# Designing a minibinder against ribosomal-protein-alanine N-acetyltransferase

The target was ribosomal-protein-alanine N-acetyltransferase from Roseobacteraceae, or possibly one domain of it.

Target sequence: MTADQMAHIHAAAFVQERGWTADEFTQLLGQKFVHPFTTEGGFALTRTLAGESELLTLAVSPLFQRHGIARSLLATWLAAVRSEADVAFLEVAADNHAAIALYQSAGFTRSGLRKAYYARNDATAVDAVLMSHALTRG

Starting 65-residue minibinder: QEEEEELERLFRRIERILERLKDDPRGIYFYAAFKKIKKKYDRGGNNKDELEELYRMLYKLLEKQ

Modelled complex:
Amino acid sequence: MTADQMAHIHAAAFVQERGWTADEFTQLLGQKFVHPFTTEGGFALTRTLAGESELLTLAVSPLFQRHGIARSLLATWLAAVRSEADVAFLEVAADNHAAIALYQSAGFTRSGLRKAYYARNDATAVDAVLMSHALTRG
Amino acid sequence: QEEEEELERLFRRIERILERLKDDPRGIYFYAAFKKIKKKYDRGGNNKDELEELYRMLYKLLEKQ
């Protein structure tokens, strides 16, 4: 999956906020500690640094939603980092109830809040919910 | 040693940024990463890449303030 494909999927999946550009994905993919997990129709971009693994974004094309792709990408990420990370964490818009429910079903719990963090195209900012999943190294 | 002094300056810069970000709820994870990198360094490990990446990441977060 190319940076252009990632930008296209991201823009289609995140219609209420700024889509990340192909240049932004190119820069992230060039970073040593950033690791993509990809499948047809979706991707997760992660950064694992010194035992702390962050989900930077998770995007699934609207054409492939409801096929368990997001859950599968989360499972692949967590499995890949379980031996090298102590915690997985992410931020999600407080009004993205579907994503929050998905993350909770995958074992994430709420651990913090950043007020009015996500800008919206309609100018109403939305809080960021911090979620985390403790990992046990084998 | 010039490289060792450079790394010590970088450690201090990161500590200052972490203090400025102490109200960020992600700070727990950034600080945990910093402590693990420092622990590797104290044991003689070479982890300059991790330290530089942590600095770059934190600096970008501070710029968006």

The target site combined hydrophobic strand residues (Leu49, Val87, Phe89, Leu130) with charged ones (Arg47, Glu52, Glu54, Glu91, Arg114), bordered by loops carrying Lys32, Phe33, Ala50 and Asp86. The binder faced it with helices 2 and 3 and a loop. All structures and binding outcomes here were computed, not measured.

Each step mutated the running best, initially the starting design, and was compared with it.

## Step 1

The variant combining Ala33 to Phe, Glu53 to Gln and Leu54 to Met was predicted to be a far weaker binder. Ala33, in helix 2, had grazed target Leu49, Ala50 and Glu52. In helix 3, Glu53 had formed a salt bridge with target Arg47, and Leu54 had touched target Leu49. No reliable pose emerged, and no single mutation could be blamed.

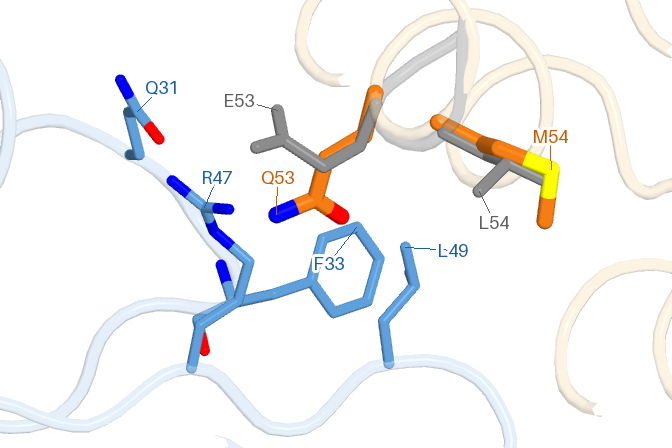
Glu53 to Gln and Leu54 to Met, overlaid on the earlier pose near target Phe33, Arg47 and Leu49, with old side chains gray, new ones orange and target residues blue. Each close-up shows one of several predicted models, with close polar atoms joined by dashes; the text follows the consensus of the predictions, so the two can differ.

## Step 2

With Lys36 to Tyr, in helix 2, the modelled interaction was disfavoured. Tyrosine still touched target Ala50 but lost lysine's salt bridges to target Glu52 and Asp86, suggesting that this acidic pair needed a positive partner.

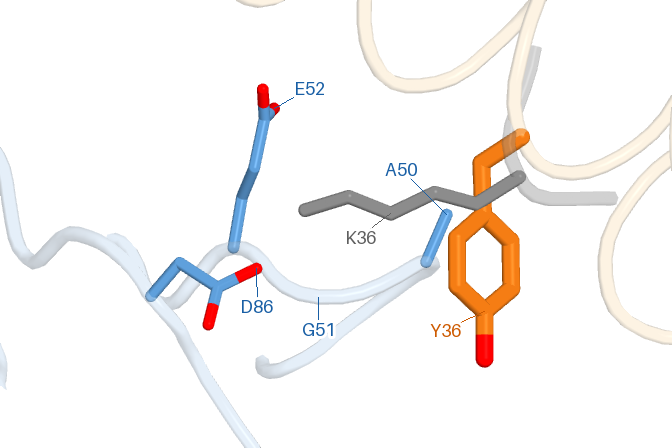
Lys36 to Tyr beside target Ala50, Glu52 and Asp86.

## Step 3

Modelling Arg26 to Lys, in helix 2, suggested better binding. Arginine had paired with target Glu91 while lying against the like-charged target Arg114. Lysine remained near Arg114 but bridged to both Glu54 and Glu91 of the target and packed against its Phe89. The smaller charged tip probably fitted the acidic pair better. This variant became the running best.

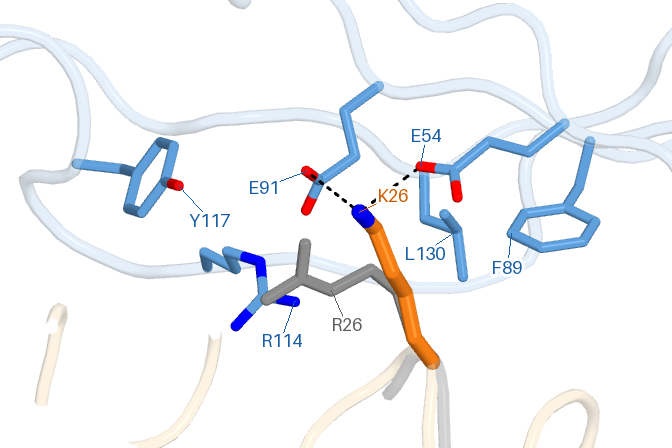
Arg26 to Lys among target Glu54, Phe89, Glu91 and Arg114.

## Step 4

Ala33 to Met appeared binding-neutral in the prediction. Methionine turned alanine's glancing contacts into packing against target Leu49, Ala50, Glu52 and Phe89. However, binder Leu54 lost contact with target Leu49, possibly cancelling the gain. Alanine was retained.

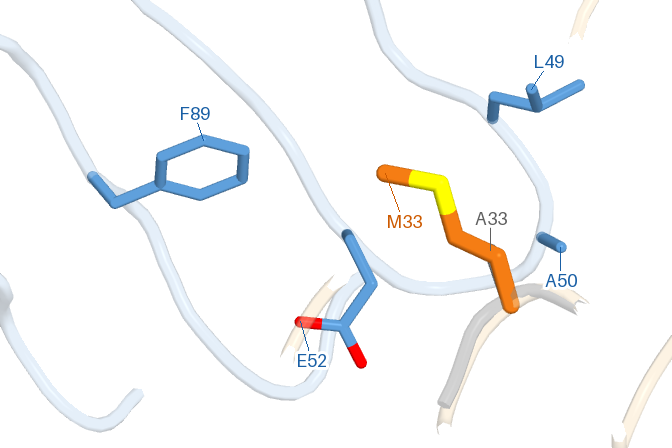
Ala33 to Met beside target Leu49, Ala50, Glu52 and Phe89.

## Step 5

In the Gln65 to Thr variant, the computed interaction was preserved. Neither residue at the binder's C-terminus touched the target steadily. Neighbouring Lys64 gained a contact with target Tyr117 without evident benefit, and the mutation was dropped.

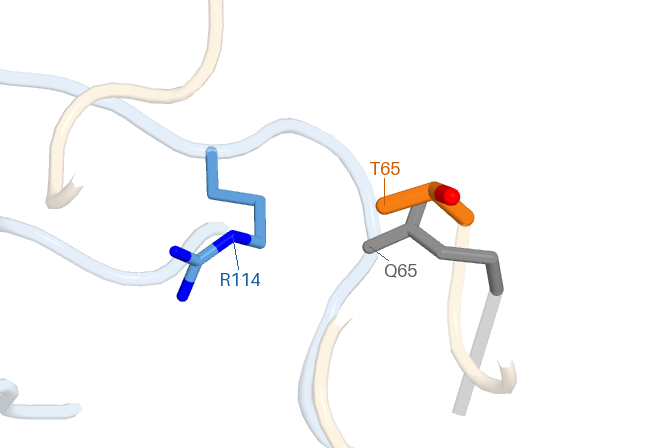
Gln65 to Thr, shown with target Arg114.

## Step 6

The Tyr29 to His variant was predicted to be a stronger binder. In helix 2, tyrosine had packed against target Val87, Phe89 and Leu130 and hydrogen-bonded to target Ser111 and Ser132. The shorter histidine kept only the Val87 and Phe89 contacts but formed a hydrogen bond to target Glu52, against which binder Ala32 now also packed. Engaging that carboxylate may have been worth more than reaching the serines. His29 was carried forward.

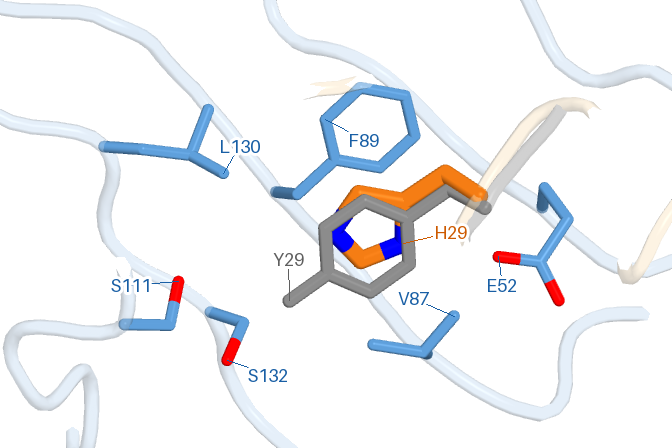
Tyr29 to His among target Glu52, Val87, Phe89, Ser111 and Ser132.

## Step 7

With Ala33 to Met, now alongside His29, the modelled interaction was essentially unaffected. Methionine packed as before, while binder Leu54 and Met57 both lost contact with target Leu49. The helices seemed to trade contacts, and the running best stood.

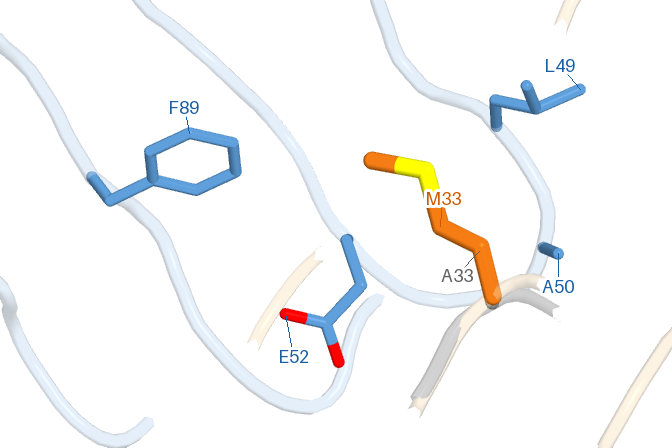
Ala33 to Met near target Leu49, Glu52 and Phe89.

## Step 8

Modelling Lys36 to Arg suggested unchanged binding. Arginine kept the salt bridges to target Glu52 and Asp86 and the hydrogen bond to the backbone of target Ala50. It added packing on target Gly51 and Asp86 but approached the like-charged target Arg137. Either positive side chain apparently served, and lysine stayed.

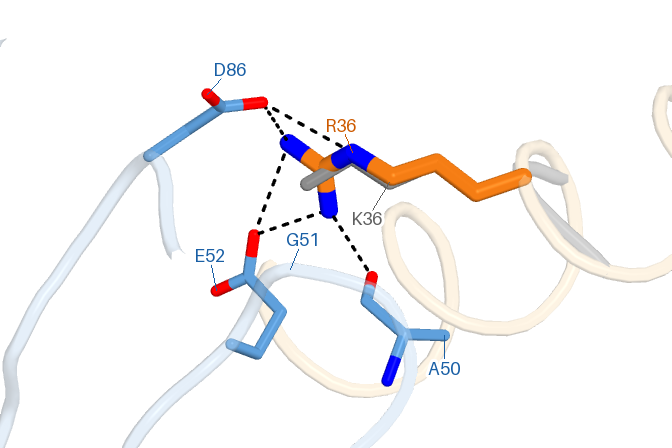
Lys36 to Arg beside target Ala50, Gly51, Glu52 and Asp86.

## Step 9

Together, Glu53 to Leu, Leu54 to Arg and Met57 to Ile appeared to hurt predicted binding severely. All three original helix 3 residues had rested against target Leu49, and the variant could not be placed with confidence. A charge on that hydrophobic patch was a plausible cause, but was not tested alone.

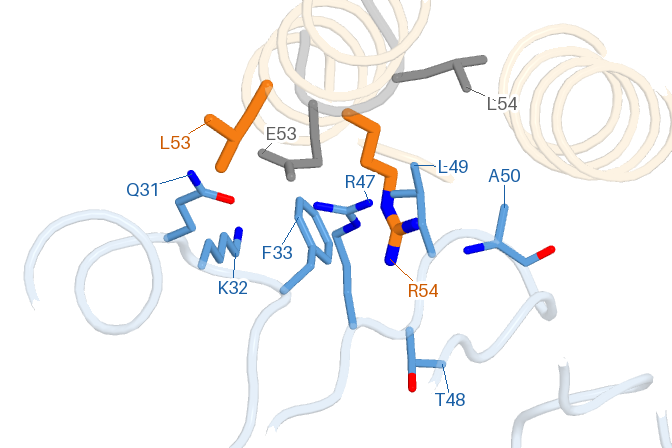
Glu53 to Leu and Leu54 to Arg, overlaid on the earlier pose near target Phe33, Arg47 and Leu49.

## Step 10

In the Lys36 to Leu variant, the computed interaction was weakened. Leucine still touched target Ala50 but lost the backbone hydrogen bond and both salt bridges. New contacts from binder Pro25 and Glu53 did not compensate. As with tyrosine, packing seemed a poor substitute for charge here.

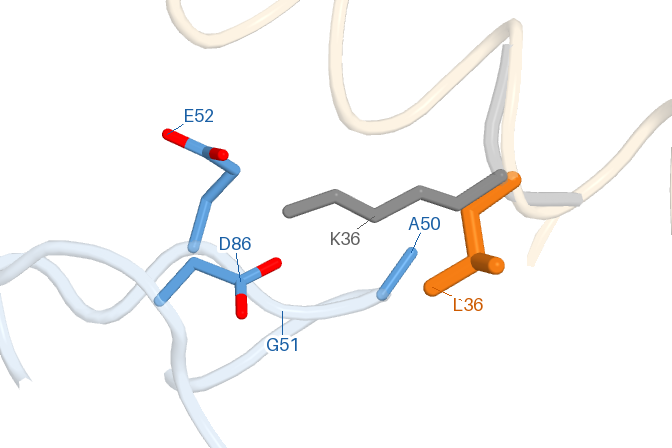
Lys36 to Leu beside target Ala50, Glu52 and Asp86.

## Step 11

The variant combining Ala33 to Met, Arg43 to Asn and Leu62 to Ile was predicted to bind about as well as the running best. Position 43 in helix 2 and position 62 in helix 3 made no lasting target contact, before or after. Met33 added its usual packing, while binder Lys36 lost its bonds to target Ala50 and Glu52. None of the mutations was kept.

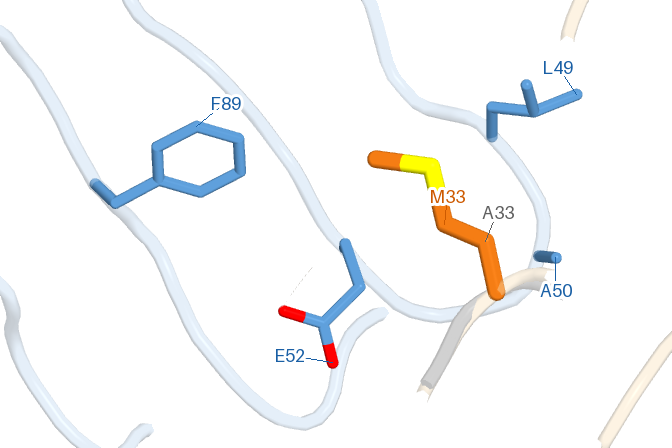
Ala33 to Met with target Leu49, Ala50, Glu52 and Phe89.

## Step 12

With His29 to Lys, Lys36 to Asn and Glu53 to Phe, the modelled interaction was strongly disfavoured, and no dependable pose was found. The mutations replaced both residues that had bonded to target Glu52 and put a bulky ring where Glu53 had met target Phe33 and Leu49. Their effects could not be separated.

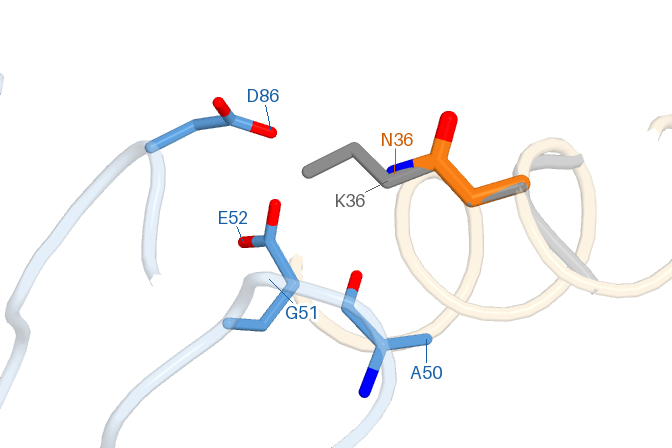
Lys36 to Asn, overlaid on the earlier pose near target Ala50, Glu52 and Asp86.

## Step 13

Modelling Lys36 to Arg, Glu53 to Ala and Met57 to Leu together suggested better binding. Arg36 kept lysine's polar bonds and added packing on target Gly51 and Asp86. Ala53 still touched target Phe33 and Leu49, while Leu57 kept methionine's contact with target Arg47 but not Leu49.

Because Arg36 alone had been neutral, the gain probably involved helix 3 or the combination. Alanine favours helices and removed a charge from a hydrophobic patch, although the contacts did not settle the cause. All three mutations entered the running best.

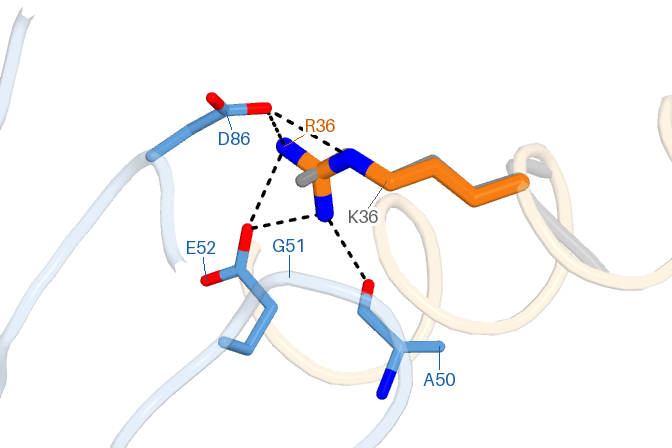
Lys36 to Arg among target Ala50, Gly51, Glu52 and Asp86.

## Step 14

Phe30 to Trp, in helix 2, appeared binding-neutral in the prediction. Phenylalanine had made no consistent target contact, whereas the larger ring reached target Leu49, Glu54 and Phe89. Binder Ala32 lost its contact with target Glu52. The extra packing brought no net gain, and phenylalanine stayed.

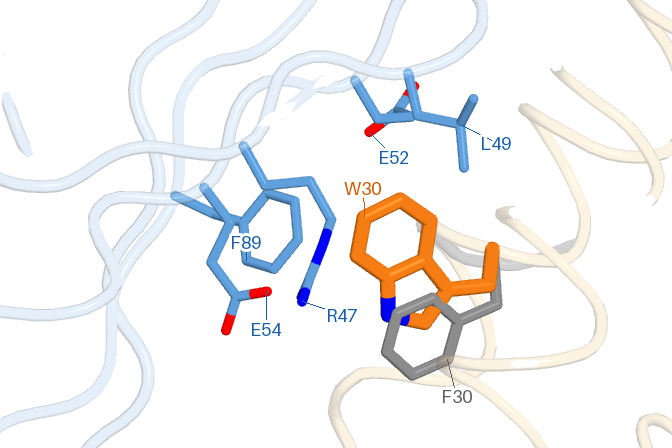
Phe30 to Trp near target Leu49, Glu54 and Phe89.

## Step 15

In the Lys26 to Glu variant, the computed interaction was weakened. Glutamate gained a salt bridge to target Arg114 but faced like charges at target Glu54 and Glu91, lysine's former partners. The acidic pair apparently mattered more than the arginine, and Lys26 was retained.

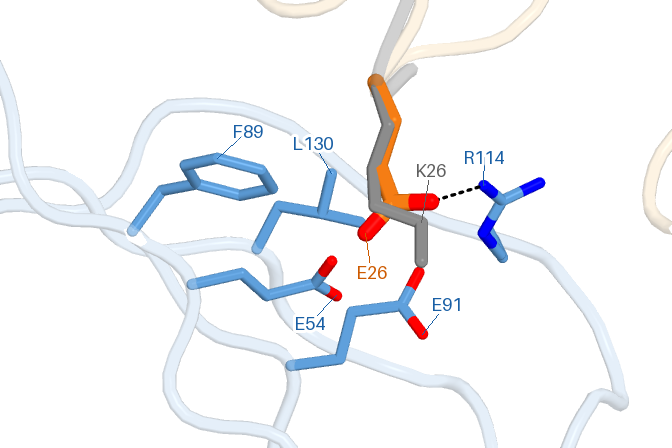
Lys26 to Glu among target Glu54, Glu91 and Arg114.

## Step 16

The Ala33 to Met variant was predicted to bind no differently from the running best. Methionine again packed against target Leu49, Ala50, Glu52 and Phe89, and binder Leu54 again lost contact with Leu49. Even with helix 3 altered, filling this space offered no apparent advantage, and alanine remained.

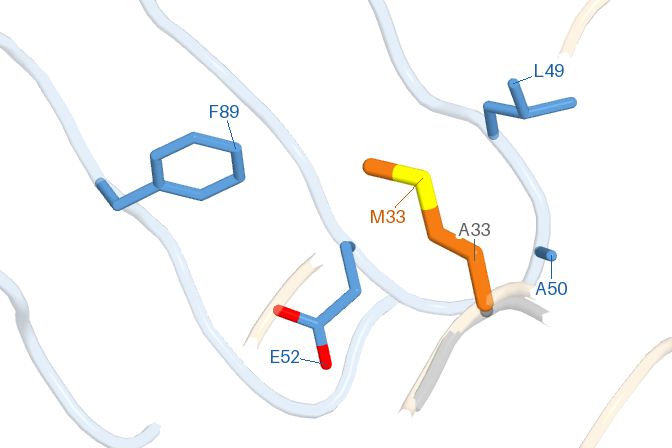
Ala33 to Met against target Leu49, Ala50, Glu52 and Phe89.

## Step 17

With Arg36 to Gln, Glu50 to Arg and Leu57 to Lys, the modelled interaction was strongly disfavoured, leaving no credible pose. Gln36 lacked the charge that had paired with target Glu52 and Asp86. In helix 3, Glu50 had touched target Phe33, Leu49 and Ala50, and Lys57 put a positive charge where leucine had met target Arg47. Any of these could have contributed.

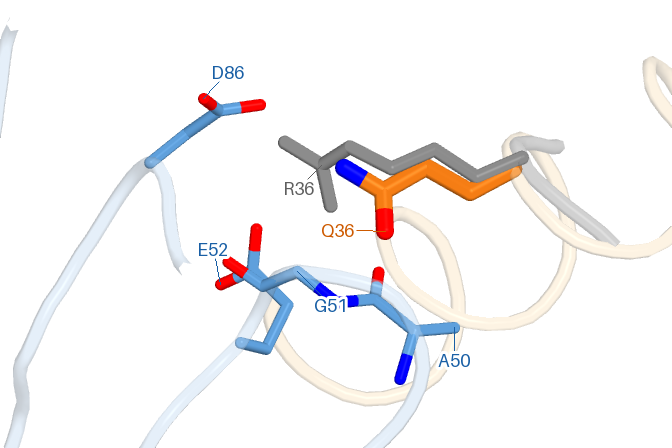
Arg36 to Gln, overlaid on the earlier pose near target Ala50, Glu52 and Asp86.

## What the target wants from a binder

The best design came from step 13 and carried Arg26 to Lys, Tyr29 to His, Lys36 to Arg, Glu53 to Ala and Met57 to Leu. Its interface was modelled with confidence, and it was predicted to bind far better than the starting design.

Final sequence: QEEEEELERLFRRIERILERLKDDPKGIHFYAAFKRIKKKYDRGGNNKDELEALYRLLYKLLEKQ

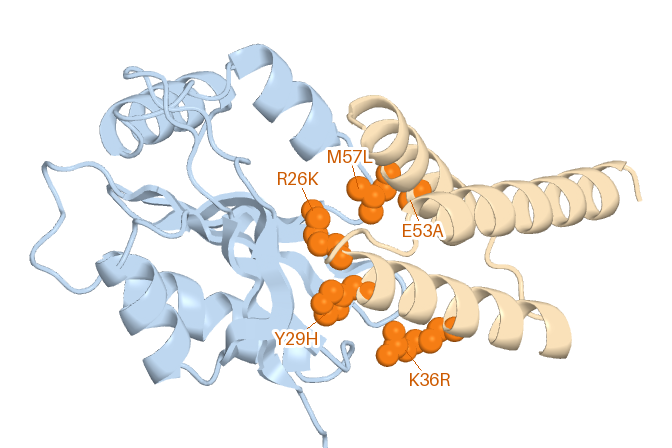
The final complex, with the target pale blue, the binder pale orange and side chains that differ from the start as orange spheres.

The predictions favoured two positive anchors on helix 2: lysine at position 26 for target Glu54 and Glu91, and lysine or arginine at 36 for target Glu52 and Asp86. Between them, histidine was preferred to tyrosine at 29, where it bonded to target Glu52 and packed against target Phe89.

On helix 3, the favoured arrangement was a small Ala53 and hydrophobic Leu54 and Leu57 over target Phe33, Leu49 and Arg47, with Glu50 packed alongside, although none was tested singly. Binder Asp24 and Asp49, never varied, formed salt bridges with target Arg114 and Lys32, respectively.

The predictions argued against an acid at position 26 or an uncharged residue at 36. Combinations that placed positive charges on the contact face of helix 3 also fared badly, though the cause was not isolated. Trp30 and Met33 added contacts without improving predicted binding, so the models favoured matching the target's acidic residues over simply adding bulk.